# Nanobody substitutions against a NifU N-terminal domain protein

The target is the NIF system FeS cluster assembly NifU N-terminal domain-containing protein from the Microgenomates group.

Target sequence: MSDLYQAVLLDELKHPQHKQSLPDPDSVARAVNVSCGDDLTVYLKFSSDQTILDIGWQGNGCAIAQVTMSLLSAHIQGKRVKDVMALTQSDLENLIGIKQISLGRVKCLMLGLEAVQRAIQKTKK

Starting nanobody, numbered sequentially along the chain: EVQLVESGGGLVQAGGFLRLSCELRGSISNLRHMAWFRQAPGKEREFVAGMYRSTYYAEFVKGRFTISRDNAKSTVYLQMSSLKPEDTAIYFCARLLSFLALFLPNSLVYWGRGTQVTVSS

A model of the two together, with the target as the first chain:
Amino acid sequence: MSDLYQAVLLDELKHPQHKQSLPDPDSVARAVNVSCGDDLTVYLKFSSDQTILDIGWQGNGCAIAQVTMSLLSAHIQGKRVKDVMALTQSDLENLIGIKQISLGRVKCLMLGLEAVQRAIQKTKK
Amino acid sequence: EVQLVESGGGLVQAGGFLRLSCELRGSISNLRHMAWFRQAPGKEREFVAGMYRSTYYAEFVKGRFTISRDNAKSTVYLQMSSLKPEDTAIYFCARLLSFLALFLPNSLVYWGRGTQVTVSS
Repeated sequence: MSDLYQAVLLDELKHPQHKQSLPDPDSVARAVNVSCGDDLTVYLKFSSDQTILDIGWQGNGCAIAQVTMSLLSAHIQGKRVKDVMALTQSDLENLIGIKQISLGRVKCLMLGLEAVQRAIQKTKK
Repeated sequence: EVQLVESGGGLVQAGGFLRLSCELRGSISNLRHMAWFRQAPGKEREFVAGMYRSTYYAEFVKGRFTISRDNAKSTVYLQMSSLKPEDTAIYFCARLLSFLALFLPNSLVYWGRGTQVTVSS
């Protein structure tokens, strides 16, 4: 089982979900983690009923940042904007199956959500 | 909405063959991370096989089962051979967010209703 876990983890890192730009996005936002040099850009399209119609992302990051962004992007597609704004660190820990994340890794975990929420907030003009 | 429709289960003697099918229907038609699980009476549901870019099998499969797909039909298959009585279970098709979901207690999974496989000695 640990061999399978390592294989599927490496596969997710090599082939992250939604890691691409979107054509004609409704909003684009970037988040950076200056401590690690992590850098993520998120592209969102919204439906008229304020759901996430489509999501794309680009950038580089540590393994936690990339796995979290990969799973987060798959998770939030089709979700209501207000539910995405309500997501917390605990929700992301549950999403990737990590408990008691180290303080140094919290920024990596949260980077993708910060970028997503920033992109959502830009449409509130 | 997502719907998974399994078929192909039944009663077969030990050493026999079955091919299970799972058709993905609804608003999401691309297969992506597809898996087969099984659940015997009184036991927890367990992973059997999964396929997207790579193919994964549980240790107990030992080459006896083959997962495959037909993207044009939005259908995934489980070809089962050399069946044993311990393979008796309800077999479920699943669409996962990621194969990491195999190790995640709270992952969202779309499940089929299952198809019964019974292997007599």

All structures, and all judgments that a change raises, lowers or preserves binding, come from computation rather than measurement.

1. S98R replaces a CDR3 serine that hydrogen-bonds to the target's Glu12. It is predicted to be tolerated, and the starting design remains the parent. The nanobody repositions, with Arg98 against the target's Leu95 and the hydrogen bonds to Gln17 lost. A new salt bridge from binder Arg53 to target Glu12 may partly compensate.

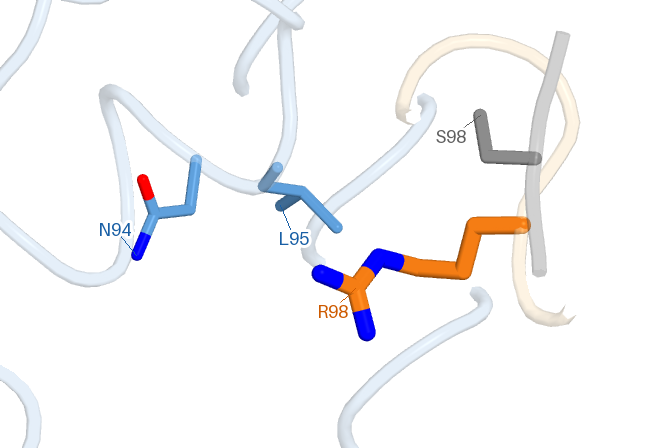
S98R near target Asn94 and Leu95, with the parent overlaid on the variant's pose (old side chain gray, new one orange, target residues blue). Dashes in these pictures mark polar contacts in a single prediction; the discussion ignores those that don't recur across predictions.

2. L104N/L108D changes CDR3 leucines that rest against the target's Ile96 and His75, respectively. The pair is predicted to boost binding greatly, and this design becomes the parent. Asn104 hydrogen-bonds to the backbone of target Asn94, while Asp108 hydrogen-bonds to His75 and forms a salt bridge with Lys79. Binder Ser98 and Leu100 also reach the target's Leu71. Polar partners probably suit this part of the surface, though neither substitution can be credited alone.

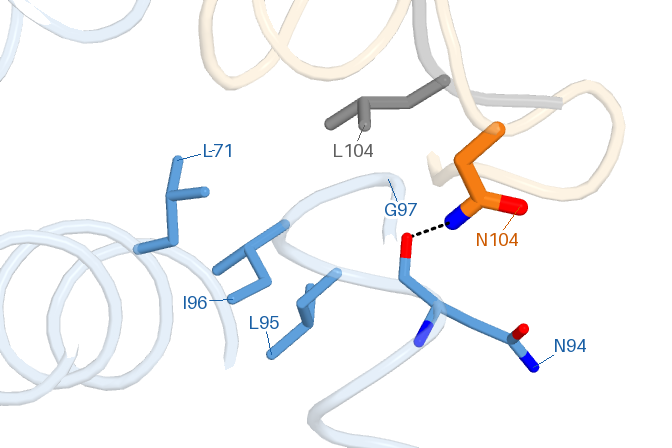
L104N with target Leu71, Asn94, Leu95, Ile96 and Gly97.

3. Y56Q/L102F alters a CDR2 tyrosine lying against the target's Leu4, Ala7 and Val8, and a CDR3 leucine that grazes Leu4. The design is predicted to be severely damaging, and no reliable binding mode emerges. Removing a ring from this nonpolar helix face is a plausible cause, but the added bulk at 102 could also contribute.

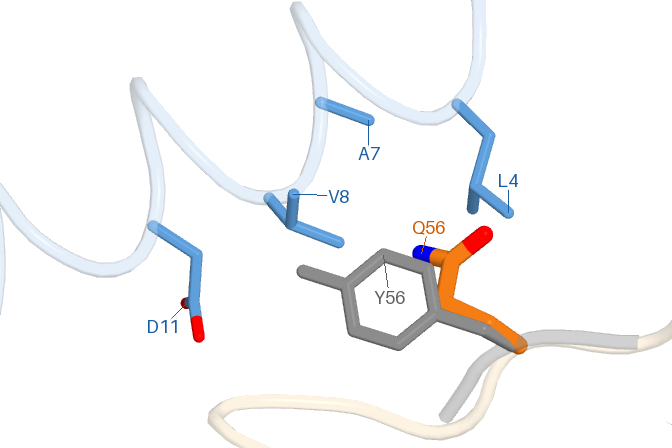
Y56Q overlaid on the parent's pose, with target Leu4, Ala7, Val8 and Asp11.

4. S98V acts on the serine that now touches the target's Leu71 as well as bonding to Glu12. Predicted binding falls sharply. The nanobody moves, Val98 meets target Leu95, and binder Leu97 loses Gln17, Ala74 and His75. Valine cannot replace the hydroxyl's hydrogen bond, and new bonds from binder Tyr52 to target Glu12 and Gln17 apparently fail to make up the loss.

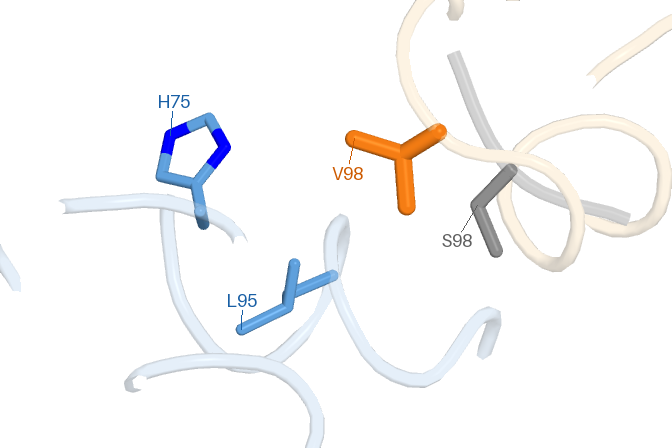
S98V near target His75 and Leu95, with the parent overlaid on the variant's pose.

5. R53F/S54N changes neighbors in CDR2: Arg53 leans on the target's His15, and Ser54 brushes Asp11. Together they are predicted to diminish binding greatly. Both new residues hydrogen-bond to Asp11, Phe53 through its backbone, and binder Phe99 gains nonpolar contacts. However, the nanobody settles differently and its Leu97 leaves target Gln17, Ala74 and His75, which may outweigh the gains.

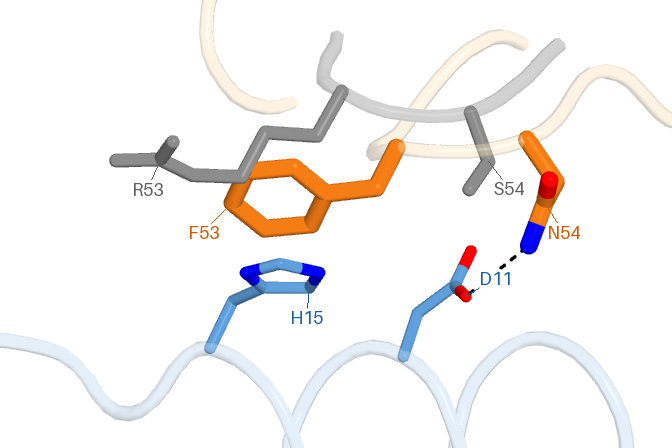
R53F/S54N with target Asp11 and His15.

6. L100Q replaces a CDR3 leucine nestled among the target's Tyr5, Val8, Leu9, Glu12 and Leu71. It is predicted to be highly damaging, and the complex cannot be modelled with confidence. Glutamine is similar in size, so the likely cost is burying a polar amide in a largely hydrophobic site.

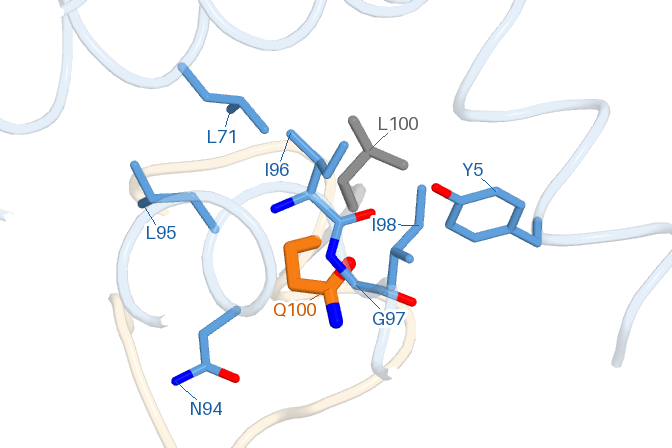
L100Q overlaid on the parent's pose, with target residues including Tyr5, Leu71, Leu95 and Ile96.

7. F99W/F103N alters CDR3 rings, with Phe99 touching the target's Val8 and Phe103 covering Met1, Leu4, Tyr5 and Val8. A large loss of binding is predicted, with no dependable placement of the nanobody. Asparagine would offer the helix much less nonpolar surface, and tryptophan may crowd it, but their effects cannot be separated.

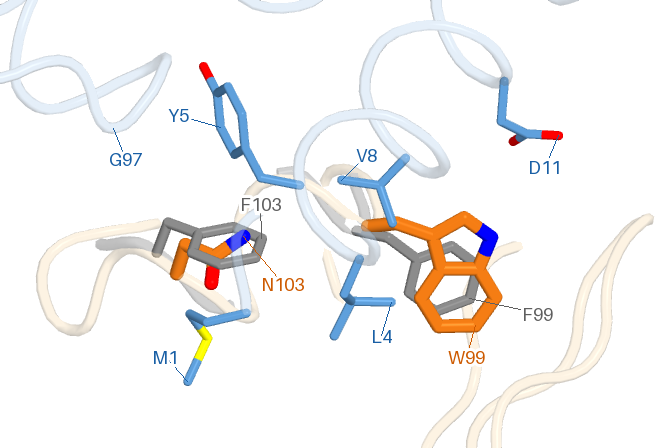
F99W/F103N with target Met1, Leu4, Tyr5, Val8, Asp11 and Gly97.

8. L97R/F103L pairs a change at Phe103, on the target's first helix, with one at CDR3 Leu97, whose backbone bonds to target Gln17 while its side chain meets Ala74 and His75. The design is predicted to diminish binding severely, and its orientation is left uncertain. Arginine brings charge to a leucine site, while leucine at 103 may cover the helix less well than a ring. Either could be responsible.

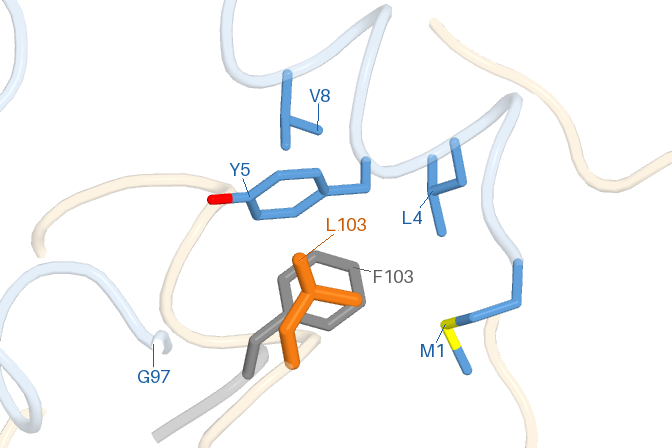
F103L with target Met1, Leu4, Tyr5, Val8 and Gly97.

9. L97Y/L100Y exchanges the leucine beside the target's Ala74 and His75 and the one between Leu9 and Leu71. This is predicted to be strongly damaging. Tyr97 keeps the backbone bond to target Gln17 but turns toward Leu71 and Leu95, and Tyr100 extends to Val67 and Ile96. Binder Tyr56 loses target Val8, and Ser98 loses Leu71, suggesting that the larger rings gain contacts at the expense of the surrounding fit.

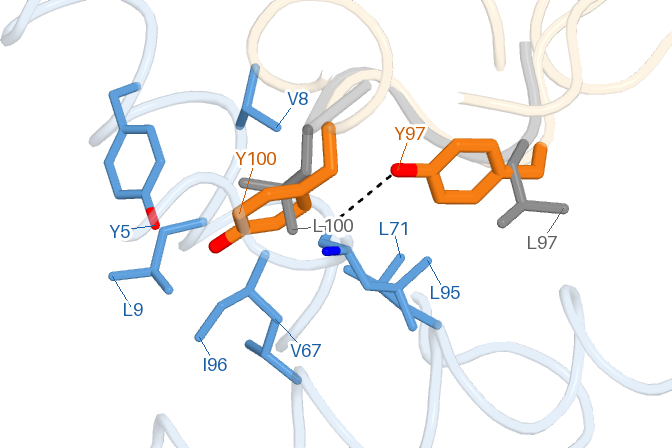
L97Y/L100Y with target Tyr5, Val8, Leu9, Val67, Leu71, Leu95 and Ile96.

10. Y56F/D108Y changes the tyrosine on the target's Leu4, Ala7 and Val8 and the aspartate paired with His75 and Lys79. Predicted binding is essentially unchanged, so the parent is kept. Phe56 retains the helix contacts and adds target Asp11, whereas Tyr108 rests on His75 without the hydrogen bond or salt bridge. The substitutions could each be neutral, or they could cancel.

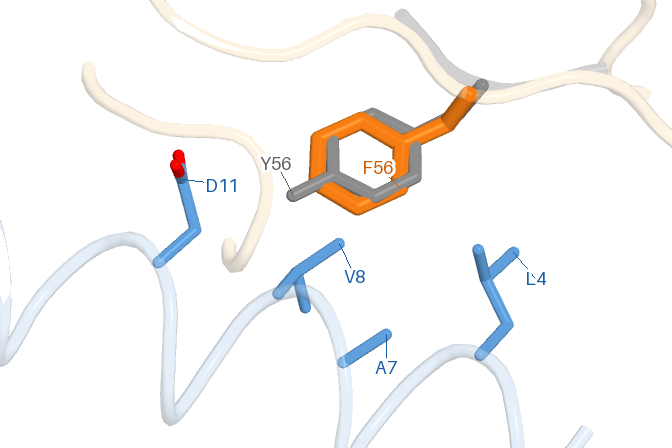
Y56F with target Leu4, Ala7, Val8 and Asp11.

11. Y56R/F103P replaces rings in CDR2 and CDR3 that both contact the target's Leu4 and Val8. The combination is predicted to diminish binding drastically and yields no trustworthy complex. Stripping both rings probably leaves the nonpolar helix face poorly covered, and proline may also distort CDR3.

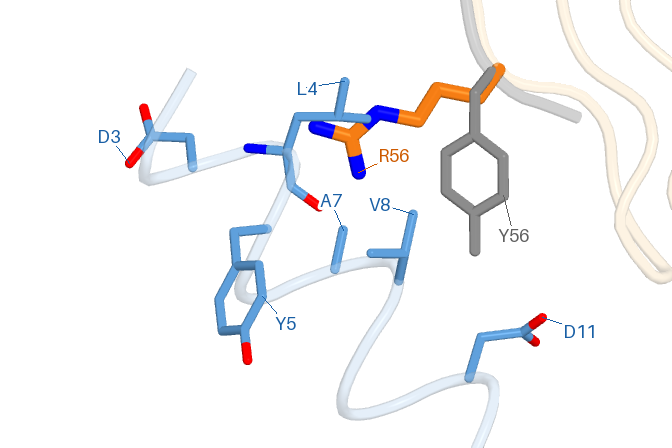
Y56R overlaid on the parent's pose, with target Asp3, Leu4, Tyr5, Ala7, Val8 and Asp11.

12. R32H/S98R alters a CDR1 arginine in marginal contact with the target's Gln17, along with the serine bonded to Glu12. The pair is predicted to be very damaging. His32 finds no lasting partner, Arg98 bonds to the backbone of target Asn94, and the displaced nanobody loses its Leu97 contacts with Gln17, Ala74 and His75. S98R was tolerated in the starting design, so the difference may lie in His32 or in the changed parent.

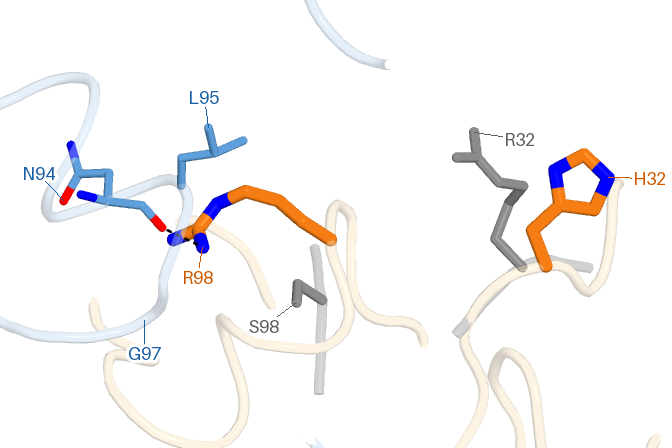
R32H/S98R near target Asn94, Leu95 and Gly97, with the parent overlaid on the variant's pose.

13. L97K/N104D changes the leucine against the target's Ala74 and His75 and the asparagine bonded to the Asn94 backbone. A steep drop in binding is predicted. Lys97 keeps its backbone bond to target Gln17 but places a positive charge near Lys79. Asp104 still touches Asn94 without hydrogen-bonding, and binder Asp108 loses its bond to His75. Charge repulsion and the removal of a hydrogen-bond donor may both contribute.

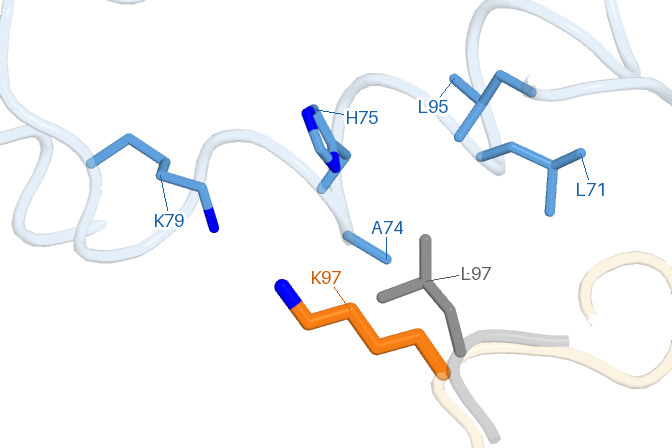
L97K with target Leu71, Ala74, His75, Lys79 and Leu95.

14. R32N shortens the CDR1 residue that only skims the target's Gln17. It is predicted to diminish binding greatly. Asn32 makes no persistent contact, and binder Leu100 loses touch with target Glu12. These small changes do not explain so large an effect.

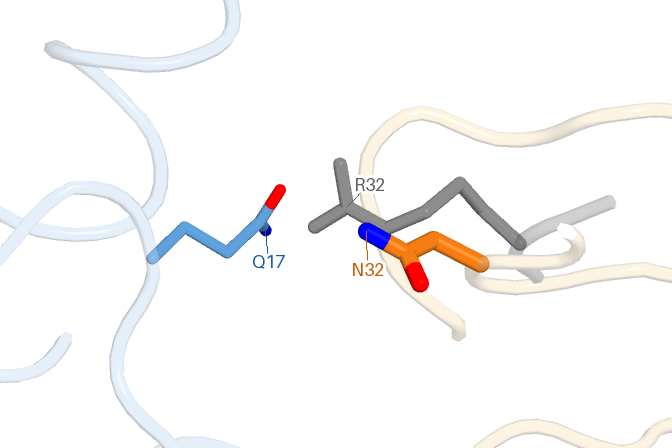
R32N with target Gln17.

15. L97Q changes only the leucine that meets the target's Gln17, Ala74 and His75. It is predicted to be damaging, though less so than the earlier paired changes at this position. The backbone bond to Gln17 survives, but the contacts with Ala74 and His75 disappear, and binder Ser98 loses target Leu71. Leucine's nonpolar side chain therefore seems to matter in its own right.

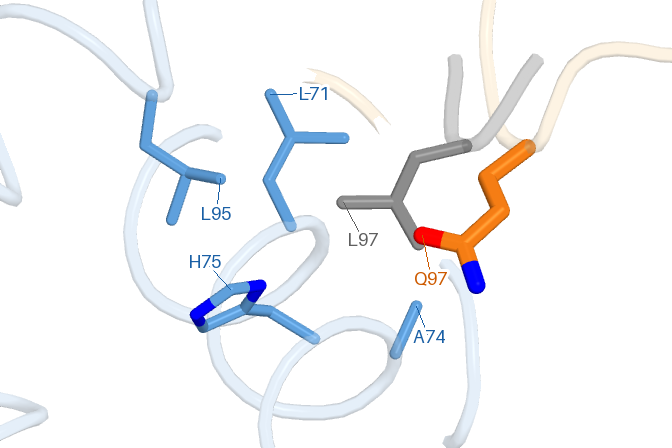
L97Q with target Leu71, Ala74, His75 and Leu95.

16. L100R again replaces the leucine surrounded by the target's Tyr5, Val8, Leu9, Glu12 and Leu71. It is predicted to be severely damaging, with no convincing bound arrangement. Although Glu12 offers an opposite charge, the site is probably too hydrophobic for arginine, as it seems to be for glutamine.

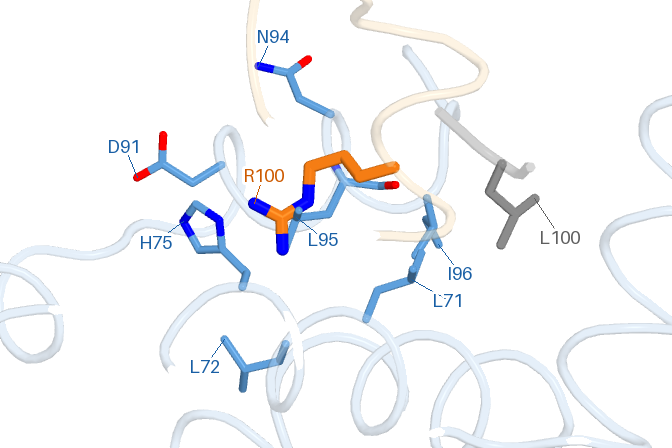
L100R overlaid on the parent's pose, with target residues including Leu71, His75, Leu95 and Ile96.

17. N104Y replaces the asparagine that hydrogen-bonds to the backbone of the target's Asn94. Binding is predicted to diminish sharply. Tyr104 lies instead against target Tyr5, Ile96 and Gly97, and binder Asp108 loses its salt bridge with Lys79. The added surface apparently cannot replace these polar links, which supports a role for Asn104 in the gain of design 2.

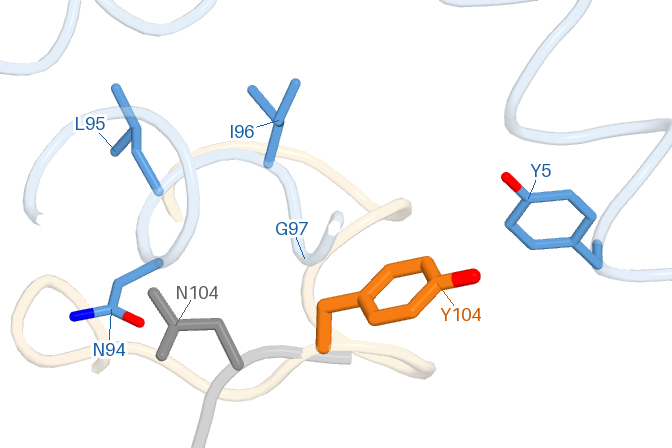
N104Y with target Tyr5, Asn94, Leu95, Ile96 and Gly97.

18. Y56F, now on its own, removes the hydroxyl from the ring on the target's Leu4, Ala7 and Val8. It is predicted to be advantageous and is carried forward. Phe56 keeps those contacts and adds Asp11, and binder Leu97 gains target Leu71, although Asp108 gives up its hydrogen bond to His75. A fully nonpolar ring may sit better on this helix. The result also suggests that D108Y offset this benefit in design 10.

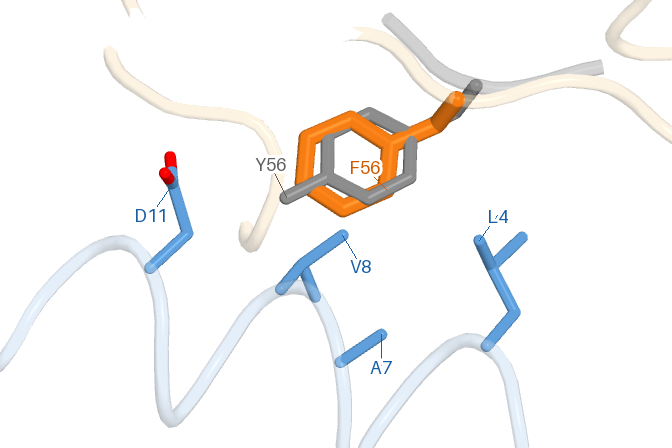
Y56F with target Leu4, Ala7, Val8 and Asp11.

The best design overall carries Y56F/L104N/L108D. It is predicted to bind far better than the starting nanobody, and its interface is modelled with confidence.

Final sequence: EVQLVESGGGLVQAGGFLRLSCELRGSISNLRHMAWFRQAPGKEREFVAGMYRSTFYAEFVKGRFTISRDNAKSTVYLQMSSLKPEDTAIYFCARLLSFLALFNPNSDVYWGRGTQVTVSS

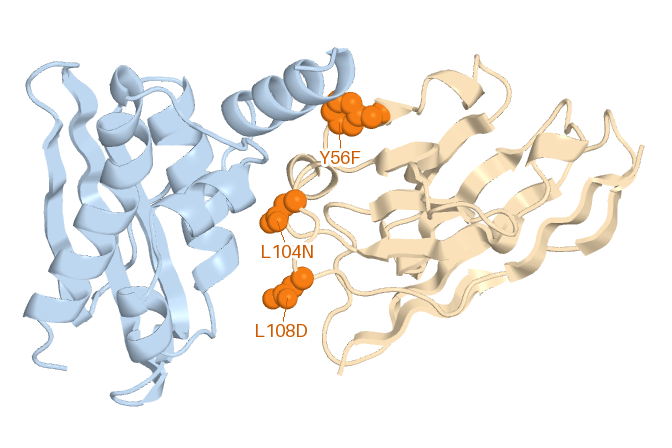
The final complex, with the target pale blue, the binder pale orange and the side chains that differ from the start as orange spheres.

The predictions favor a binder that covers the target's first helix, especially Leu4, Tyr5 and Val8, with nonpolar side chains. Binder Leu100 is central, reaching across to target Leu71, and Leu97 adds contact with Ala74 and His75 while its backbone holds Gln17. Phenylalanine is preferred to tyrosine at 56. Phe99 and Phe103 also appear worth keeping, although they were changed only alongside other residues.

Around this core, the predictions favor small polar binder residues: Ser98 for the target's Glu12, Asn104 for the Asn94 backbone and Asp108 for Lys79. Binder Arg32, bonded to target Gln17 in the final model, is also best retained. They disfavor polar or charged side chains at 97 and 100, tyrosines at both together, a bulky ring at 104, and most changes that pull Leu97 away from its partners. New contacts alone are a poor guide, since several designs gain them and still lose predicted binding.